The target was a glutaredoxin family protein from Wielerella bovis.

Target sequence: MKKSSIMLFISLAMFACSSEVSYKTEDVQALAQSVKAHEITLYGTADCIYCTQAKQWLNQNQFAFTDCDINNNAQCAAQFKHHQGYGTPLIVIQRHGKQHIMRNGFDSDEFLLALQSGK

Starting nanobody, numbered sequentially along the chain: QVQLQESGGGLVQAGGSLRLSCTYSGQIDSILAIGWFRQAPGKERETVATILFVFDRTQYADAVKGRFTISRDNAKDTVYLEMNSLKPEDTAVYYCASKLVGGRPGSYGNWGQGTQVTVSS

The two are predicted to dock like this:
């Protein structure tokens, strides 16, 4: 009967992978409380899986943001081109007179650092 | 565009302590993280400790947890590796490396020259 060995492998692998990388919730939530929706714009489409994943992360961590659908909103499409977007999601952070553009998809480390330092 | 300089290596008795320094310069606003790595002769390079610049979030290899501490001093543009309770198995060349904005995710792409740490029995 191999069921016990298989269960141990699956449990160990899933536990190790799922518990390795995280910020403390209180640190991220404190930062999220300081952010306004107009300071973060996500340009994306409804069928973009990476856009969905980015929005899920933002929502789970209580970040307000502007969801700009480039297929269903002409102003969003124009803004996407203005920021020289070539793939989705494109994330623009505008805080404290500074702009940061994430053109290579969403990266939570880059996102949080940009918010923390006003970059 | 980011330069890294290690210092603080040397010879120490088992049970002793050393502090390594990684001073960074250039376009330092592009740094997301600094990591310390080590390579013993005939072995693959391995991660020792990392610090993410957001919240100074740290991670450690199991072999060094409780003995080594990574920290950052923003005023000095320096990341430290404080190594306590050193063992002969800690003998290696230690490198610092940076992870930069816009780089390949999970990749440390900018490396220092390395500093030798030798722990005698």
């Amino acid at each position: 009967m191999k069921k016990s060995s298989i269960m141990l492998f699956i449990s160990l692998a899933m536990f190790a992978c799922s518990s390795e990388v995280s910020y403390k919730t209180e640190d991220v939530q404190a930062l999220a409380q300081s952010v306004k929706a107009h300071e973060i714009t996500l340009y994306g489409t409804a069928d973009c899986i990476y856009c969905t994943q980015a929005k899920q992360w933002l929502n789970q961590n209580q970040f307000a943001f502007t969801d700009c659908d480039i297929n269903n909103n002409a102003q969003c499409a124009a803004q996407f081109k203005h920021h020289q977007g070539y793939g989705t999601p494109l994330i623009v952070i505008q805080r404290h007179g500074k702009q940061h553009i994430m053109r290579n998809g969403f990266d939570s480390d880059e996102f949080l650092l940009a918010l923390q330092s006003g970059k | 565009q980011v330069q890294l300089q290690e210092s603080g290596g040397g010879l120490v008795q088992a049970g002793g302590s050393l502090r390594l320094s990684c001073t960074y310069s250039g376009q330092i606003d592009s740094i997301l993280a600094i990591g310390w790595f080590r390579q013993a002769p005939g072995k693959e390079r391995e991660t020792v400790a990392t610090i993410l610049f957001v919240f100074d979030r740290t991670q450690y290899a199991d072999a060094v947890k409780g003995r080594f501490t990574i920290s950052r001093d923003n005023a000095k543009d320096t990341v430290y590796l404080e190594m306590n309770s050193l063992k002969p198995e800690d003998t290696a060349v230690y490198y610092c490396a940076s992870k930069l904005v816009g780089g390949r995710p999970g990749s440390y792409g900018n490396w220092g020259q390395g500093t030798q740490v030798t722990v005698s029995s």

All structures and binding outcomes here were predicted by computation, and none was measured.

## Variant 1: F53Y/F55A

Judged against the starting nanobody, F53Y/F55A was predicted to bind less well. In the binder's CDR2, F55 had rested against target Y23, D27, V28 and L31, while F53 only grazed target L113 and Q116. The variant could not be placed reliably on the target. Taking a ring away from a largely hydrophobic patch seemed the likelier cause, but the two mutations were not separated. The starting sequence remained the working design.

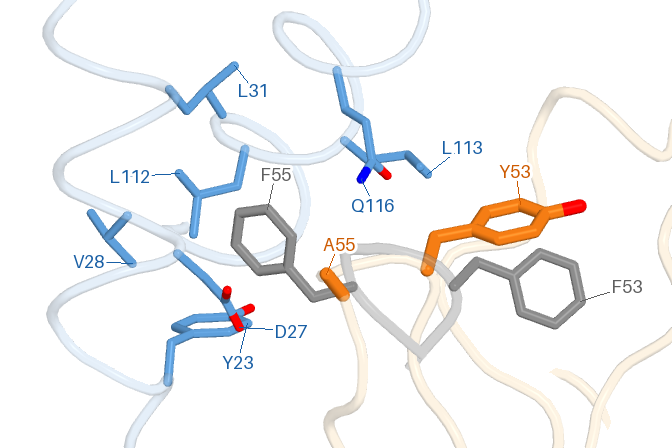
F53Y/F55A laid onto the earlier pose, with old side chains gray, new ones orange, and target residues including Y23, V28, L31 and L113 blue. Dashes in these pictures mark polar contacts in a single prediction; the discussion ignores those that don't recur across predictions.

## Variant 2: F53T/V54L

The F53T/V54L variant was expected to lose affinity and was dropped. Binder V54, also in CDR2, had sat against target Y23, L112 and L113, and no dependable pose emerged after the change. Leucine kept the hydrophobic character but may have been too long for the space. Losing the ring at position 53 could also have contributed.

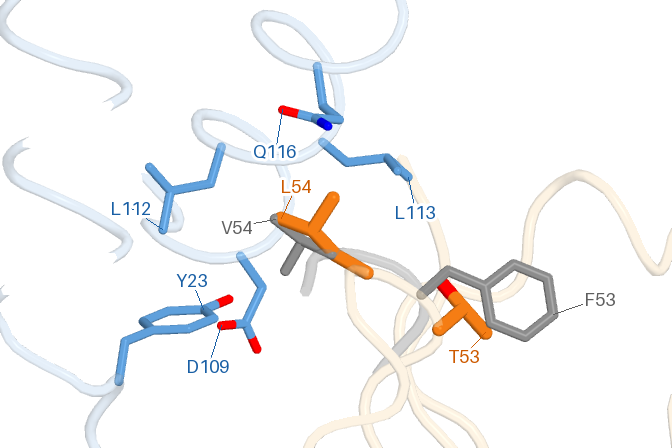
F53T/V54L beside target Y23, D109, L112, L113 and Q116.

## Variant 3: V54W

Predicted binding worsened with V54W, so valine stayed. The small side chain against target Y23, L112 and L113 became a bulky indole, and the complex could no longer be modelled with confidence. This single mutation suggested that hydrophobicity was not enough here and that size mattered too.

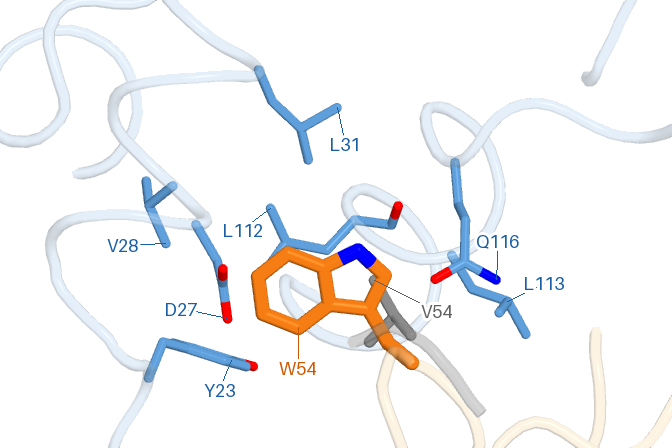
V54W among target residues including Y23, L31, L112 and L113.

## Variant 4: D29I

The prediction for D29I was essentially unaltered binding. Neither aspartate nor isoleucine at this CDR1 position made a consistent contact with the target, which probably explains why trading a charge for a hydrophobic group mattered so little. The mutation was not kept.

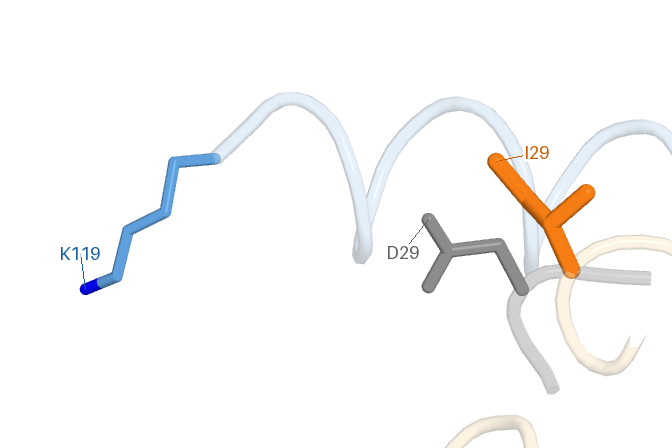
D29I shown with target K119.

## Variant 5: F55L

Once F55L was introduced, the nanobody became a weaker binder in the model. Phenylalanine had covered target Y23, D27, V28 and L31, whereas the leucine variant had no well-defined position on the target. Leucine is also nonpolar, so the patch apparently preferred the broad, flat aromatic ring. F55 was retained.

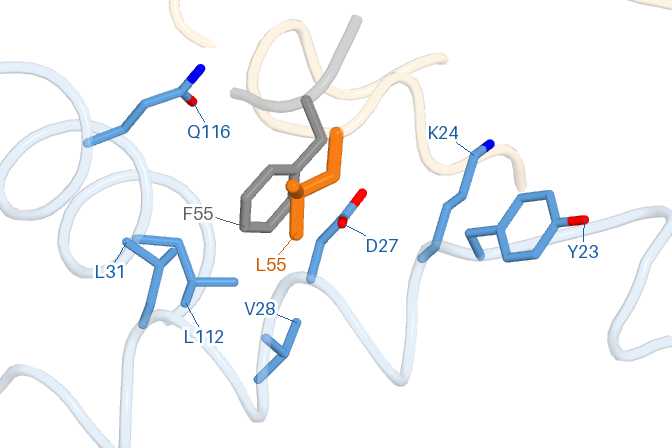
F55L with target residues including Y23, D27, V28 and L31.

## Variant 6: P105R

Compared with the working design, P105R improved predicted binding and was carried forward. Neither proline nor arginine at this CDR3 position held a steady target contact. The pose shifted, though, and binder F55 picked up target Q116. Removing proline may have freed the loop, or a positive charge may have suited the acidic binding site, but direct contacts did not explain the gain.

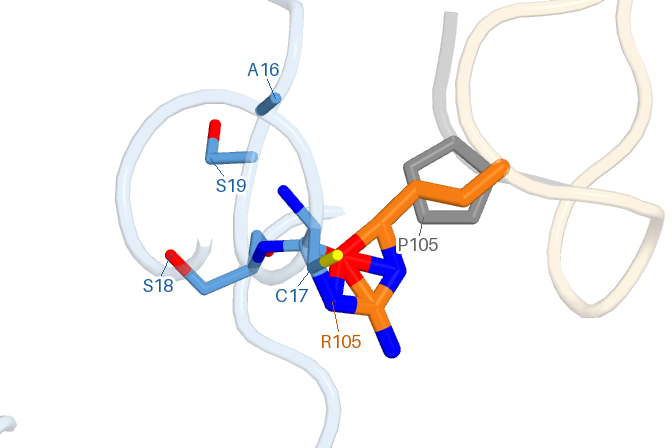
P105R with target A16, C17, S18 and S19, the old binder laid onto the new pose.

## Variant 7: F55L with R105 in place

This time the F55L variant was predicted to lose a great deal of affinity, and it was again discarded. In the shifted pose, binder F55 had touched target Y23, D27, V28, L31 and Q116, with a hydrogen bond from its backbone to Q116. Leucine gave no trustworthy pose. A loss in both backgrounds strengthened the case for the ring.

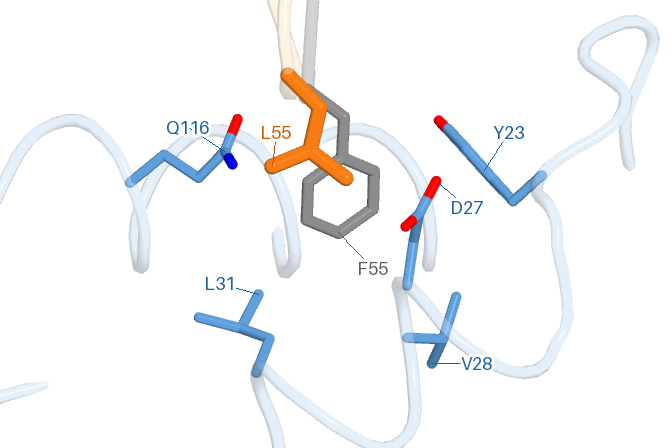
F55L laid onto the earlier pose, with target Y23, D27, V28, L31 and Q116.

## Variant 8: L32M/F55M

Modelled binding declined with L32M/F55M, and neither mutation was kept. Binder L32 in CDR1 had leaned on target D109, while F55 occupied the patch around target Y23 and V28. The variant's placement was too uncertain to assign new contacts. Flexible methionine may have been a poor substitute for a rigid ring, although L32M could have shared the blame.

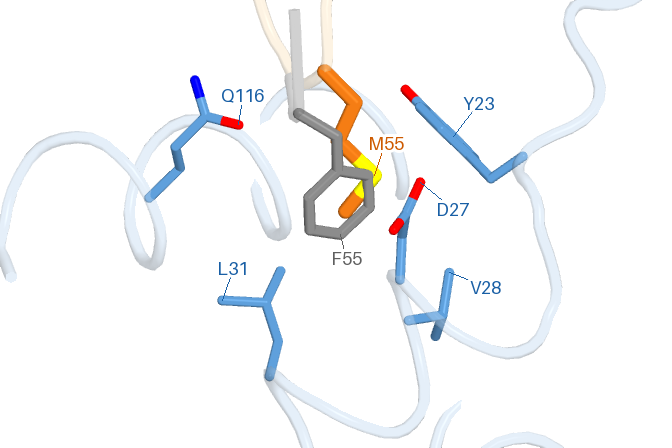
F55M beside target Y23, D27, V28, L31 and Q116.

## Variant 9: L52R

For L52R, the model indicated improved binding. Leucine at this CDR2 position had contacted target V21 and Y23. Arginine kept the Y23 contact, lay against E20 and formed a salt bridge with it, and hydrogen bonded to the V21 backbone. Its long stem and charged tip seemed well matched to a spot where an aromatic ring adjoined an acid.

The pose also moved. Binder Q59 gained hydrogen bonds to the backbone of target S19 and V21, while F55 lost its packing against target Q116. L52R joined P105R in the working design.

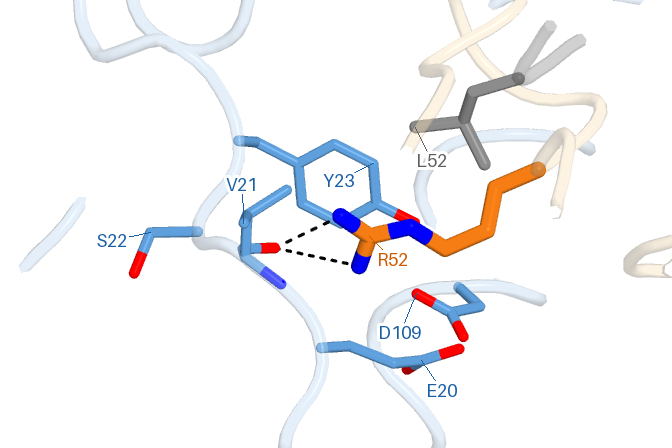
L52R with target E20, V21, S22, Y23 and D109.

## Variant 10: L32F

With L32F in place, the nanobody was predicted to be a much weaker binder. Phenylalanine kept leucine's contacts with target D109 and E110 and added L113. Elsewhere, binder V101 gained target L113, but F55 exchanged target L31 for Q116, and Q59 lost its hydrogen bond to target V21. The larger ring may have nudged CDR2 out of its preferred seat, at a cost the new contacts did not repay. L32 stayed.

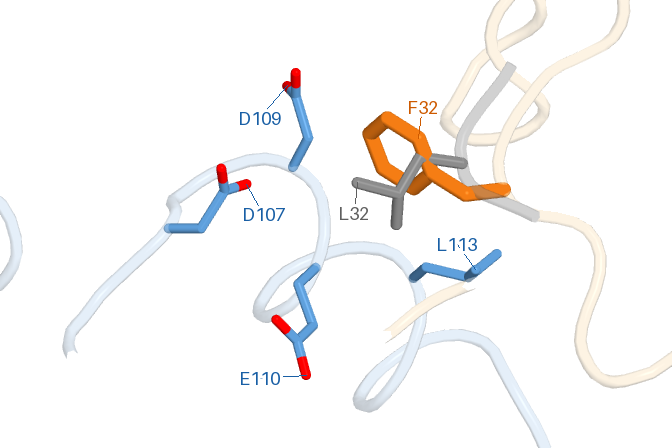
L32F next to target D107, D109, E110 and L113.

## Variant 11: V101T

Relative to the working design, V101T made no appreciable difference to computed binding and was not adopted. Threonine is close to valine in shape, and both rested on target E110 from CDR3. Nearby changes may have cancelled out: binder V54 traded target L113 for D109 and F55 gained target Q116, while L32 lost target D109 and R52 lost target Y23.

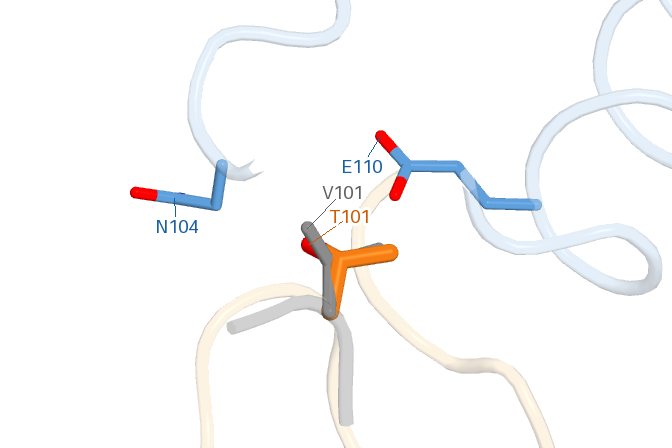
V101T with target N104 and E110.

## Variant 12: V54F/G102R

The V54F/G102R variant was expected to lose affinity. In CDR3, G102 had only brushed target N104. Arginine contacted target N104 and D107, hydrogen bonded to the N104 and G105 backbone, and formed a salt bridge with E110. The pose shifted, and binder R57 gained a salt bridge with target D27.

Meanwhile, binder F54 left target L113 and spread onto D27, V28, L31 and Q116, and F55 lost target Y23 and V28. The new ring plausibly competed with its neighbour for the same patch, outweighing the polar gains, but neither mutation was tested alone. Both were set aside.

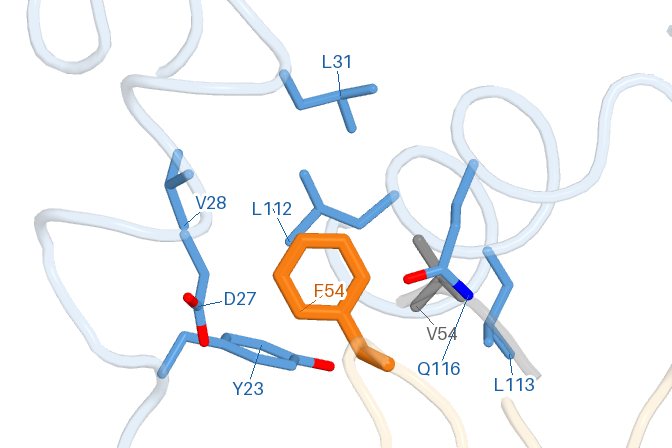
V54F among target residues including Y23, D27, V28, L31 and L112.

## Variant 13: K99R

Predicted binding improved greatly with K99R, which entered the working design. Lysine at this CDR3 position had formed a salt bridge with target E20, whereas arginine paired with target D107 and D109. The charge was unchanged, so the gain probably came from geometry, since a broad guanidinium group can engage neighbouring carboxylates together.

Packing also adjusted. Binder V54 moved from target Y23 to D109 and F55 reached target Q116, while L32 lost target D109 and R57 lost target Y23.

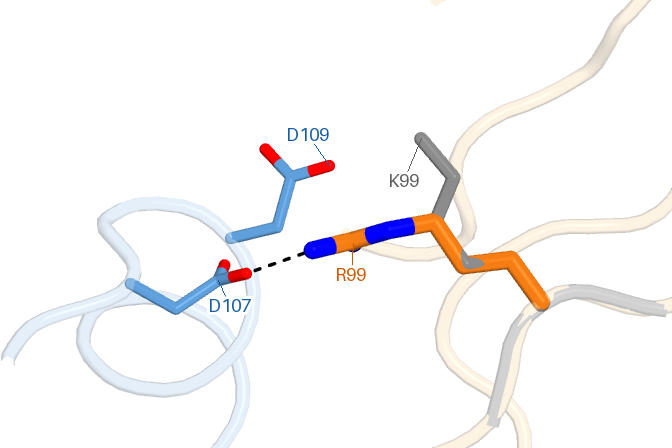
K99R with target D107 and D109, the old binder laid onto the new pose.

## Variant 14: V54P/G103S

The computed result for V54P/G103S was improved binding, and both mutations were carried forward. Proline kept valine's contacts with target D109, L112 and L113 and recovered Y23. Binder L32 and R57 also regained target D109 and Y23, respectively. In CDR3, G103 had made no lasting contact, and serine only skimmed target D107.

Compact proline may have filled the site while stiffening CDR2. However, replacing glycine could also have steadied CDR3, so the credit belonged to the pair.

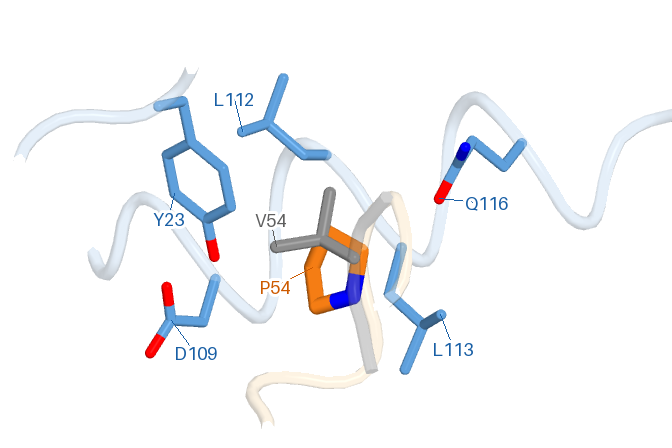
V54P beside target Y23, D109, L112, L113 and Q116.

## Variant 15: R52L

Once R52L restored the original leucine, the nanobody became a far weaker binder in the prediction. By this stage R52 had salt bridges with target E20 and D109, plus its hydrogen bond to the V21 backbone. Leucine kept only the contact with target Y23.

Binder R99 picked up target E20, but L32, F53 and P54 each lost some packing, and R57 came close to the like-charged target K24. The arginine appeared to hold the wider interface in register, and it was retained.

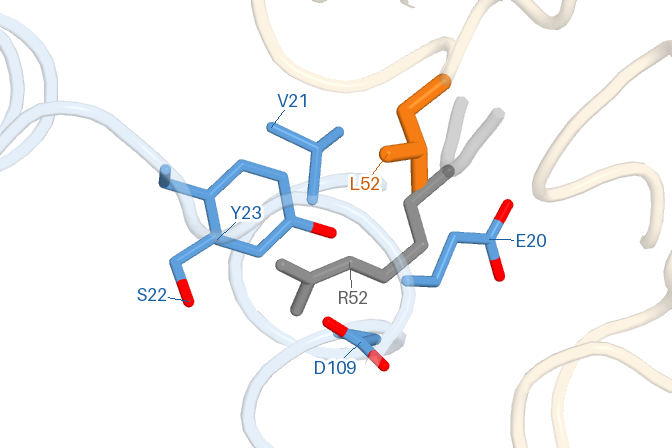
R52L with target E20, V21, S22, Y23 and D109.

## Variant 16: L32R

Measured against nothing but the working design's prediction, L32R sharply diminished modelled binding and was rejected. Leucine had lain against target D109 and E110, so a positive charge might have looked attractive, yet no reliable pose was found. Together with L32F, this suggested a position with little room for anything larger than leucine, even with a complementary charge.

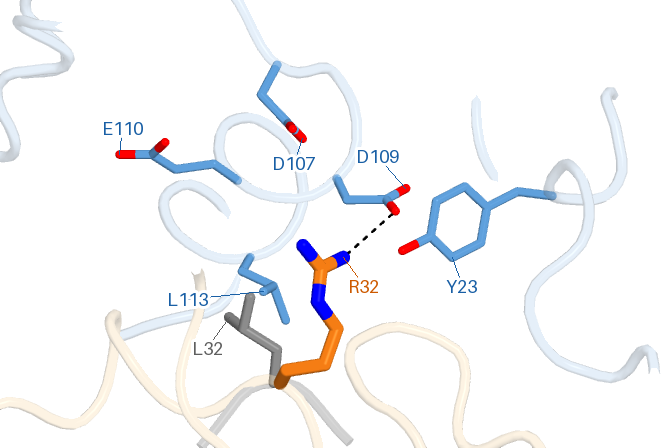
L32R with target Y23, D107, D109, E110 and L113.

## The resulting design

The best design was variant 14, which carried L52R/V54P/K99R/G103S/P105R. It was predicted to bind far better than the starting nanobody, with a confidently modelled interface.

Final sequence: QVQLQESGGGLVQAGGSLRLSCTYSGQIDSILAIGWFRQAPGKERETVATIRFPFDRTQYADAVKGRFTISRDNAKDTVYLEMNSLKPEDTAVYYCASRLVGSRRGSYGNWGQGTQVTVSS

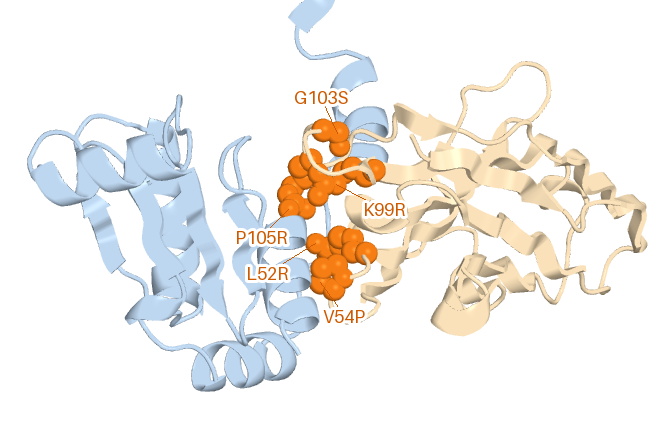
The whole final complex, with the target pale blue, the binder pale orange, and side chains that differ from the start as orange spheres.

## What this target wanted from a binder

The predictions favored arginines facing the target's acidic E20, D107 and D109. In the final model, binder R52 paired with E20 and D109, and R99 with D107 and D109. R105, which had no steady contact when introduced, ended up bridging to all of these acids and hydrogen bonding to target S108. At position 99, arginine was strongly preferred to lysine.

On the hydrophobic surface, they favored an aromatic F55 against target Y23, V28, L31 and L112, next to a compact residue at binder position 54. Proline did best there, though it was tested only alongside S103. Binder L32 and V101 supplied packing around target D109 and E110, F53 rested on target L113, and R57 and Q59 hydrogen bonded to the backbone of the target's S19–S22 loop.

The predictions argued against replacing F55 with a nonaromatic side chain, putting a bulky residue at 54, returning 52 to leucine, or enlarging L32 to phenylalanine or arginine. They rewarded positive charge only at suitable positions, and extra contacts did not pay off in the variants that displaced F55 from part of its hydrophobic patch.